User: The target is an ASCH domain-containing protein from Parachlamydia acanthamoebae.
Target sequence: MLDINVEDQFFKLIKQGKKTVEGRLAKSKFLNLAPGDCLRINNQLIVFVQRVDCYPFFRDMLFHEGLKNVLPGCASLDEGENIYYRFYSREDEKKFGVIAVKLKLE
Starting nanobody, numbered sequentially along the chain: QVQLAESGGGLVQPGGSLRLSCSASGGTSGLFLMGWYRQAPGKQRELVASINLDVDDGTNYADSVKGRFTISRDNVEKRVYLEMNNLKPEDTAVYYCNAIARGSQYWGQGTQVTVSS

A model of the two together, with the target as the first chain:
């Protein structure tokens, strides 16, 4: 089981079933995820991995997975990108790529 | 459609070395990550190493292989290598080549690595 921390606003959207995709840098601990694996979010919520897919950039992920599935309430791909760049550098994005984790609440 | 061909597996004694090779063919222009996963009997498939095909320092390693295994690439031929040194019995597994394009993954058939005295 992998433990992750998610900012409260996005955590609430996951609990509500509105945010169904979690995006991260494609580093080793996330590249190890497979369908059926468990994530524990904020020491509170256990979710299951439905699938994982990788993309070169966050913008690619937001486009292919759907902006509303990754960042519900976000108005544009540009805004979505800027949200991710608060957490991750463009250097790391280029170096590792990004991974989309499709979540299943039950 | 991408096809992956693996080679280099085999039987080796503890402390020995092997070199795995994987070549990608077909529609390879969209590939940006390649790497190796392994699966031992009764265990989940796990990442061994990955490399970004476009950036020189874009490598990932599992903690269990750091300092012993090295991944490298030849982008002209869309080929990656895994140099495995100081092999241990716990490295015994089927090793799978993996290649990733935008929203797609491709897998090789696997090559057996057995570390036993």
């Amino acid at each position: 089981m992998l433990d992750i921390n998610v900012e409260d606003q996005f955590f609430k959207l996951i609990k509500q079933g509105k945010k169904t995709v979690e995006g991260r840098l494609a580093k080793s601990k996330f590249l190890n995820l497979a369908p059926g694996d468990c994530l524990r979010i904020n020491n509170q919520l256990i979710v299951f991995v439905q699938r994982v897919d990788c993309y070169p950039f966050f913008r690619d992920m937001l486009f292919h997975e759907g902006l509303k599935n990754v960042l519900p309430g976000c108005a544009s791909l540009d805004e979505g990108e800027n949200i991710y760049y608060r957490f991750y550098s463009r250097e790391d994005e280029k170096k590792f790529g990004v991974i989309a984790v499709k979540l299943k609440l039950e | 459609q991408v096809q992956l061909a693996e080679s280099g597996g085999g039987l080796v004694q503890p402390g020995g070395s092997l070199r795995l090779s994987c070549s990608a063919s077909g529609g390879t222009s969209g590939l940006f990550l390649m790497g190796w996963y392994r699966q031992a009997p009764g265990k989940q498939r796990e990442l061994v190493a990955s490399i970004n095909l476009d950036v020189d320092d874009g490598t990932n390693y599992a903690d269990s292989v750091k300092g012993r295994f090295t991944i490298s690439r030849d982008n002209v031929e869309k080929r990656v290598y895994l140099e495995m040194n100081n092999l241990k019995p716990e490295d015994t597994a089927v090793y799978y080549c993996n290649a990733i394009a935008r929203g797609s993954q491709y897998w090789g058939q696997g090559t057996q690595v057995t570390v036993s005295s």

Advisor: All structures and binding effects here are computed by a model, not measured.

User: In the binder's CDR1, Phe32 rests against target Cys54, Tyr55 and Pro56, while Leu33 grazes target Phe96. Is the predicted effect of F32W/L33I on affinity positive, negative or null?

Advisor: Strongly negative, so the starting design remains the reference. The variant has no reliable placement on the target. Tryptophan may be too bulky, but isoleucine could share the blame.

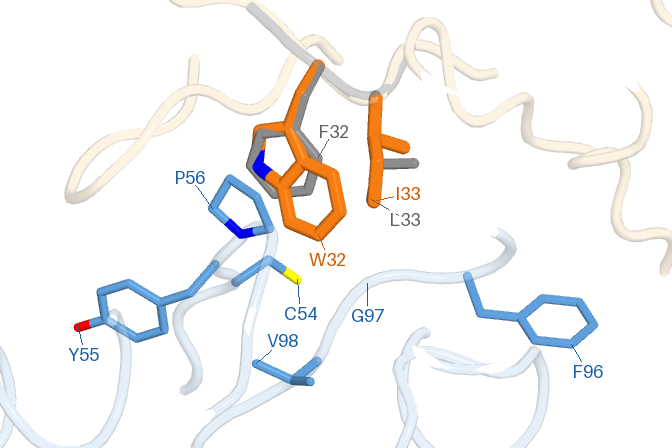
F32W/L33I near target Cys54, Tyr55, Pro56 and Phe96, with old side chains gray, new ones orange and target residues blue. In every panel, a dashed line is a polar contact in that particular model; the text counts only contacts that most of the models share.

User: Binder Asp57, in CDR2, forms a salt bridge with target Lys95. Could F32Y/D57S, changing it along with Phe32, cost the binder some grip?

Advisor: Yes, the predicted grip loosens greatly, and no dependable binding mode emerges. Tyrosine adds a hydroxyl to a packing ring and serine removes the bridging charge; either could hurt.

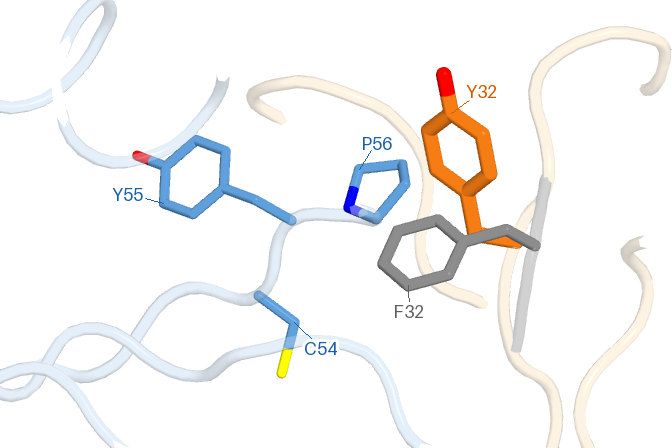
F32Y beside target Cys54, Tyr55 and Pro56.

User: Binder Arg102, in CDR3, lies against target Tyr55 and His64 and makes a salt bridge with target Asp60. Would F32R/R102Y bind any differently from the reference?

Advisor: Yes, far more weakly in the prediction, with no trustworthy pose. Arginine may be a poor substitute for Phe32's nonpolar ring, though its effect can't be separated from the tyrosine's.

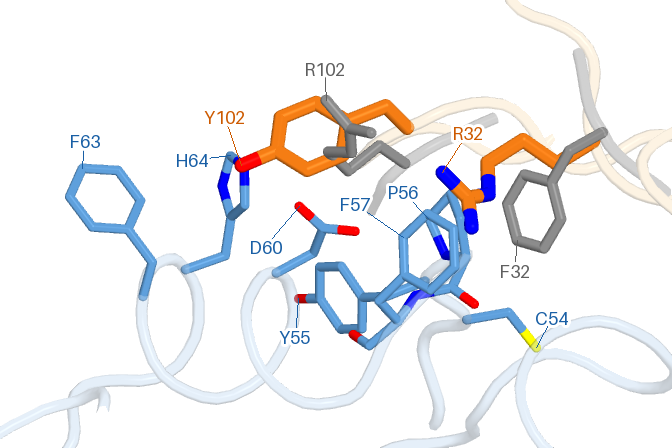
F32R/R102Y among target Cys54, Tyr55, Pro56, Asp60 and His64.

User: Binder Asn52, in CDR2, hydrogen-bonds to the backbone of target Lys94 and Lys95. True or false: F32V/N52Y binds less tightly than the reference.

Advisor: True, it is predicted to bind much less tightly, and its placement is uncertain. Valine covers less surface than phenylalanine, and tyrosine probably cannot reproduce the bonds of asparagine's compact amide.

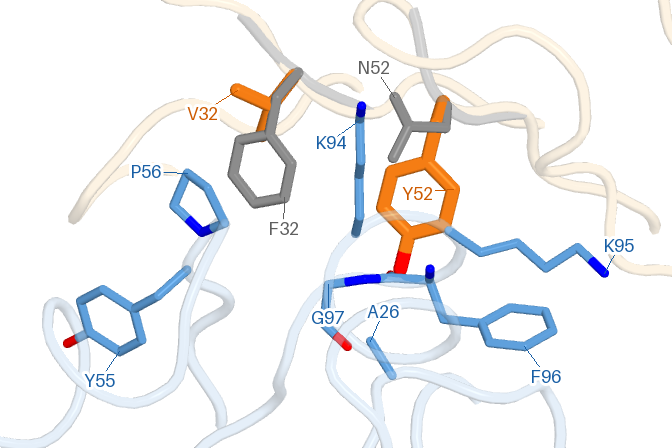
F32V/N52Y near target Tyr55, Pro56, Lys94 and Lys95.

User: Binder Gly103, in CDR3, shares a backbone-to-backbone hydrogen bond with target Cys54. Is the effect of G103S positive, negative or null?

Advisor: The computed effect is sharply negative, and the model finds no convincing complex. This substitution stands alone, which suggests that even a small side chain crowds the closely paired backbones, or that the loop needs a shape only glycine adopts easily.

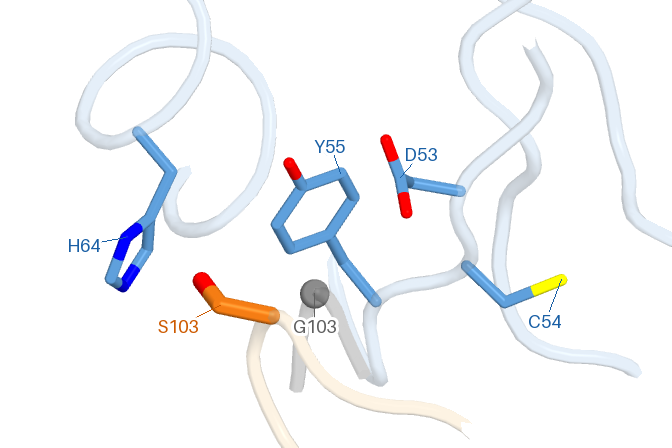
G103S beside target Asp53, Cys54 and Tyr55.

User: In the binder's CDR2, Val55 sits against target Lys94, and Asp57 pairs with target Lys95. Could V55L/D57S weaken the hold?

Advisor: Yes, the modelled hold is weaker. The binder adopts a different pose, in which neither new residue keeps a stable contact with the target. Losing the salt bridge or enlarging position 55 might unseat the loop.

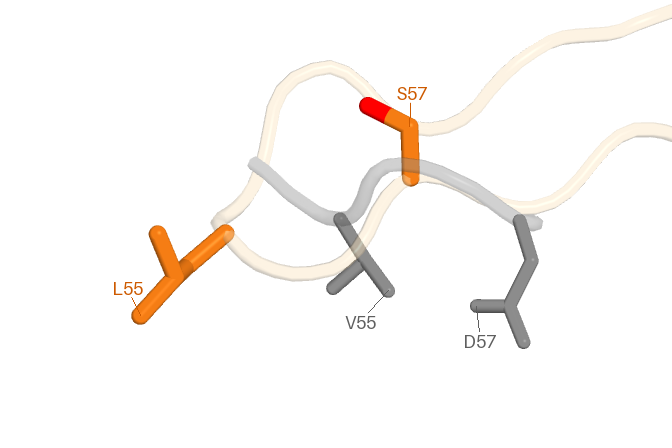
V55L/D57S with the old binder overlaid on the new pose, and no target residue near enough to draw.

User: V55T/R102P changes the binder's valine against target Lys94 and its arginine bridging to target Asp60. Would it bind any differently?

Advisor: Yes, it is predicted to bind more strongly, and it becomes the reference. Thr55, similar in shape to valine, still meets Lys94. Pro102 gives up the salt bridge and lies against target Tyr55 and Pro56. Proline may stiffen CDR3 while offering a compact surface to those rings, but neither substitution can be credited alone.

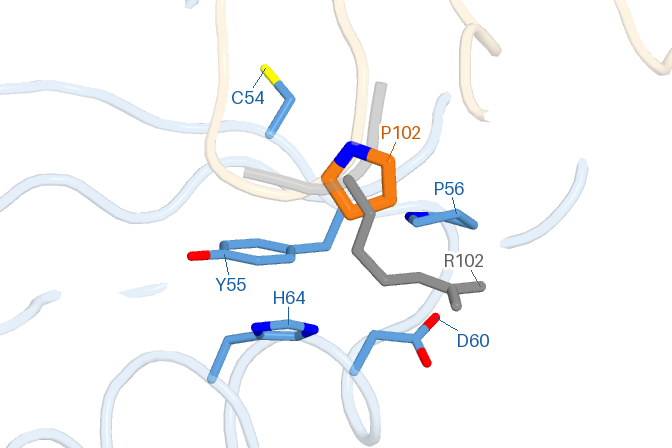
R102P with target Tyr55, Pro56, Asp60 and His64.

User: Binder Asn52 bonds to the backbone of target Lys94 and Lys95, and Thr55 touches Lys94. True or false: N52D/T55L binds less tightly than the new reference.

Advisor: True, predicted binding falls steeply and no pose is credible. Aspartate has asparagine's shape but cannot donate hydrogen bonds to backbone carbonyls, which may outweigh any attraction to the lysines. Leucine at 55, already part of a weaker variant, is also suspect.

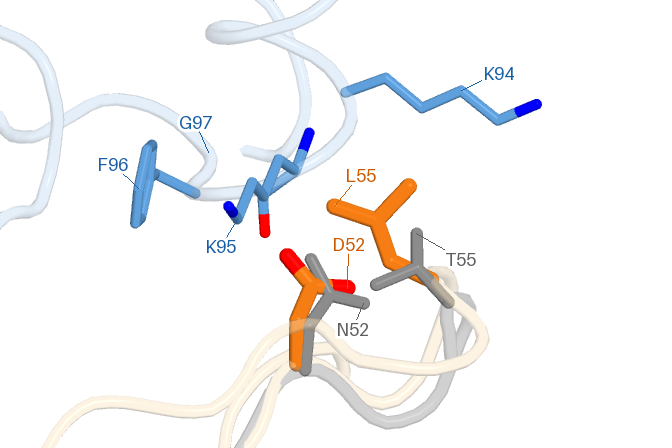
N52D/T55L near target Lys94, Lys95 and Phe96.

User: What about F32L alone, replacing the binder's ring on target Cys54, Tyr55 and Pro56? Is the effect positive, negative or null?

Advisor: Heavily negative in the model, with no settled pose. Leucine is hydrophobic too, so this patch seems to need the particular size and flatness of phenylalanine.

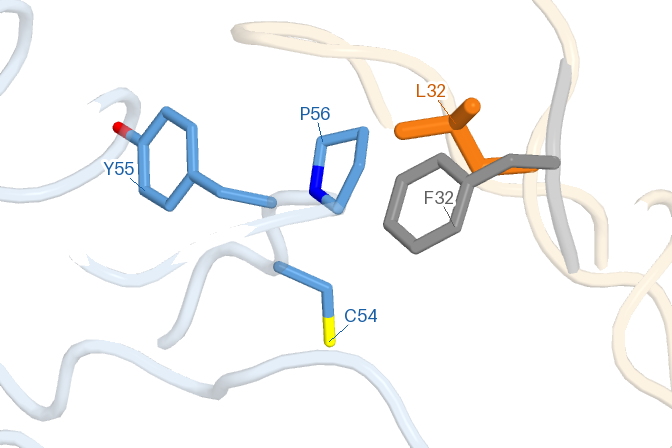
F32L beside target Cys54, Tyr55 and Pro56.

User: Binder Pro102 nestles against target Tyr55 and Pro56. Could P102S cost some grip?

Advisor: Yes, the expected grip loosens a great deal, and the binder can't be placed reliably. Serine offers neither proline's nonpolar ring nor its backbone restraint, so being small is apparently not enough here.

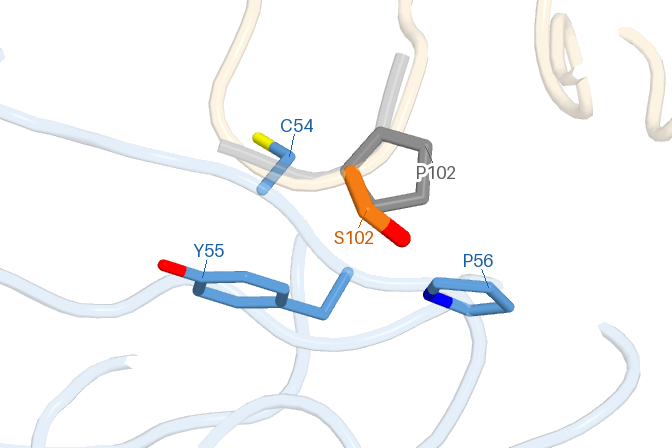
P102S next to target Cys54, Tyr55 and Pro56.

User: Binder Ile100, in CDR3, contacts target Cys54. Would I100K bind any differently from the reference?

Advisor: Yes, it is predicted to bind far more strongly, and this variant takes over as the reference, keeping V55T/R102P. Lys100 still lies against Cys54, and the binder's framework Asn60 gains packing against target Leu31. No salt bridge appears for the lysine. Its flexible, unbranched chain may let the binder settle better, though the contacts don't fully explain so large a gain.

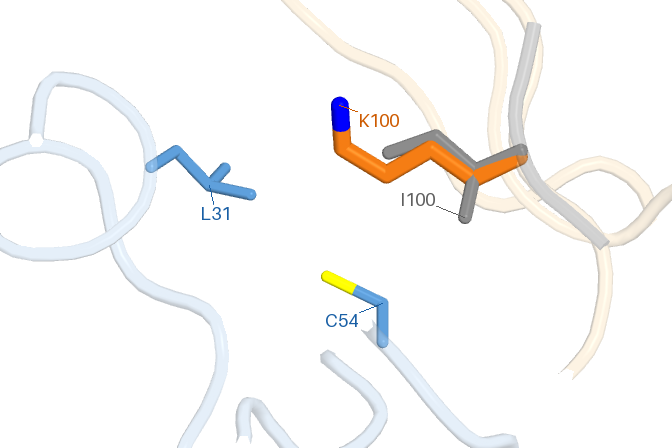
I100K with target Leu31 and Cys54.

User: In this reference, binder Leu33 leans on target Cys54. True or false: L33V binds less tightly.

Advisor: True, according to the prediction, so leucine stays. Val33 makes no lasting contact with the target, probably because it is too short to reach Cys54.

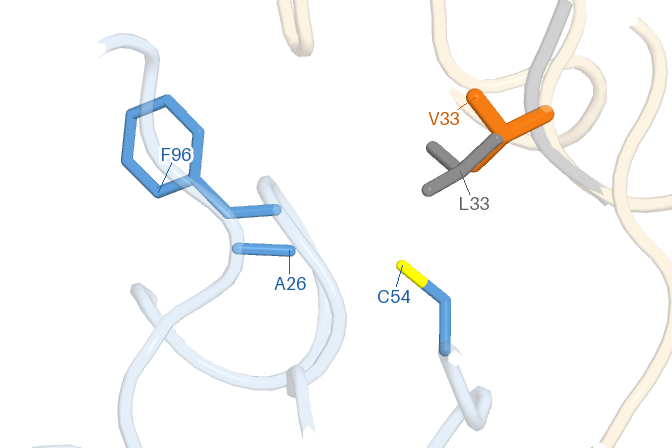
L33V near target Ala26, Cys54 and Phe96.

User: N52S/G103S alters two binder residues that bond to the target's backbone, Asn52 at Lys94 and Lys95 and Gly103 at Cys54. Is the effect positive, negative or null?

Advisor: Predicted to be very negative, without a dependable pose. G103S was already damaging by itself, so this says little about whether serine can stand in for Asn52.

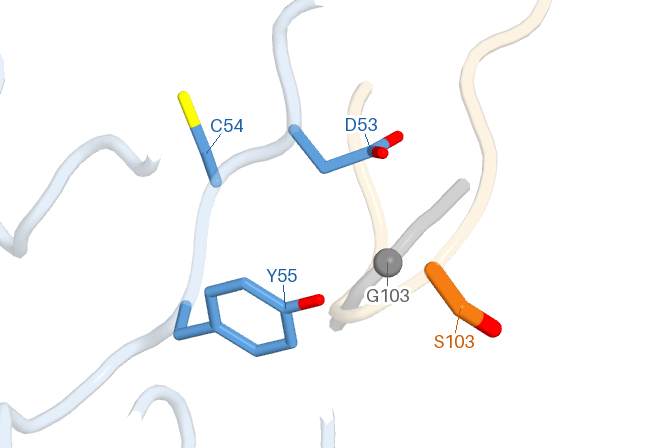
G103S near target Asp53, Cys54 and Tyr55.

User: Binder Asp54, in CDR2, has no consistent contact with the target. Could D54L cost any grip?

Advisor: Yes, the computed grip loosens, and the reference stands. Leu54 only brushes target Pro56, while binder Asn60 picks up packing against target Phe96. These contacts don't account for the loss; perhaps aspartate supports the loop's shape or is better suited to solvent exposure.

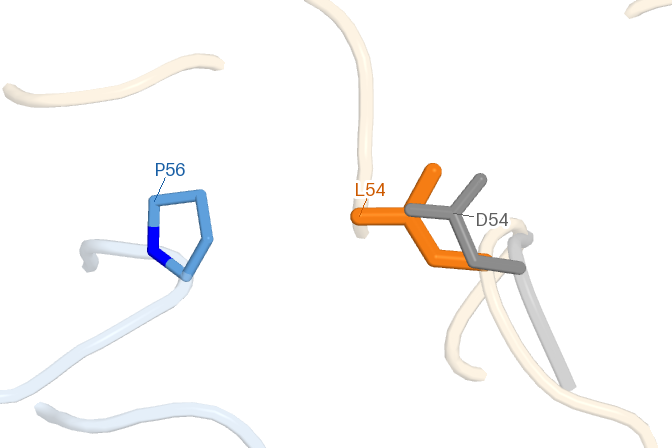
D54L near target Pro56.

User: Binder Gly58, in CDR2, skims target Lys95, and Gly103 pairs with the backbone of target Cys54. Would G58E/G103A bind any differently?

Advisor: Yes, much more weakly by prediction, with no well-defined pose. Even alanine's methyl may be too much at 103, although the glutamate could also distort CDR2.

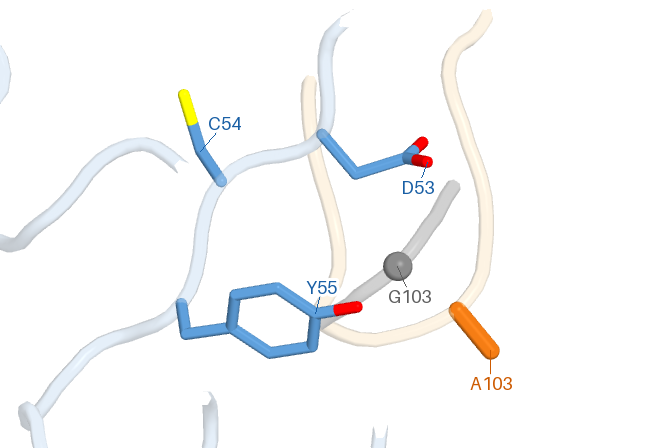
G103A beside target Asp53, Cys54 and Tyr55.

User: F32L/G103R replaces the binder's ring on target Cys54, Tyr55 and Pro56 and its glycine bonded to Cys54. True or false: it binds less tightly than the reference.

Advisor: True, it is modelled as binding far less tightly. Leu32 does reach the same patch, but Arg103 only grazes target Asp53, Cys54, Tyr55 and His64, without the backbone hydrogen bond. Binder Pro102 also loses contact with target Pro56. Arginine probably pushes CDR3 away, though F32L was harmful on its own too.

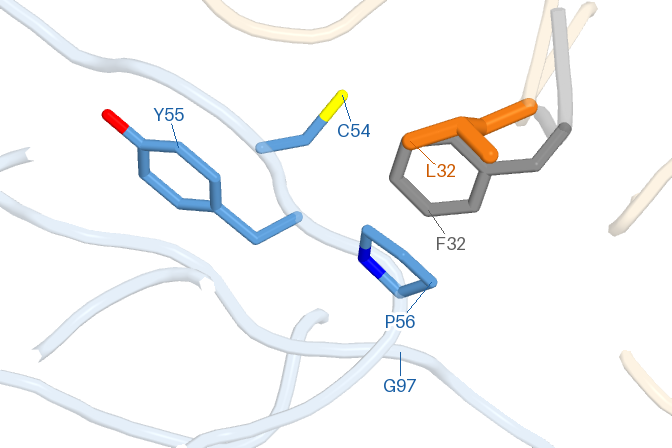
F32L with target Cys54, Tyr55, Pro56 and Gly97.

User: Which design comes out best overall?

Advisor: The one carrying V55T/I100K/R102P. It is predicted to bind far better than the starting design, with a confidently modelled interface.
Its sequence: QVQLAESGGGLVQPGGSLRLSCSASGGTSGLFLMGWYRQAPGKQRELVASINLDTDDGTNYADSVKGRFTISRDNVEKRVYLEMNNLKPEDTAVYYCNAKAPGSQYWGQGTQVTVSS

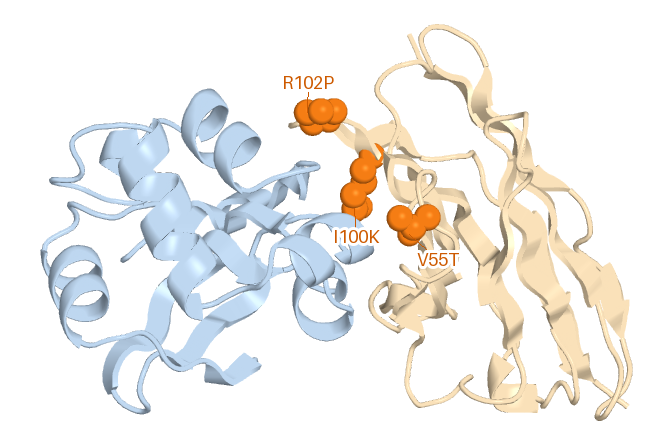
The final complex, with the target pale blue, the binder pale orange and side chains that differ from the start as orange spheres.

User: What does this target want from a binder?

Advisor: The predictions favor close packing around target Cys54, Tyr55 and Pro56. On the binder, that means phenylalanine's flat ring at 32, leucine's reach at 33, lysine over isoleucine at 100, proline at 102, and glycine at 103 for the backbone bond to Cys54. A salt bridge to target Asp60 appears dispensable.

At target Lys94 and Lys95, they favor keeping binder Asn52 for its backbone hydrogen bonds and Asp57 against Lys95, with a compact residue such as threonine at 55, though these positions were only changed in combination. In the binder's framework, Tyr37, Leu47 and Asn60 hold the target stretch from Ala26 to Asn32 through packing and hydrogen bonds; alternatives there are untested.

The predictions argue against replacing binder Phe32, adding a side chain at 103, shortening Leu33, or putting serine at 102 or leucine at 54.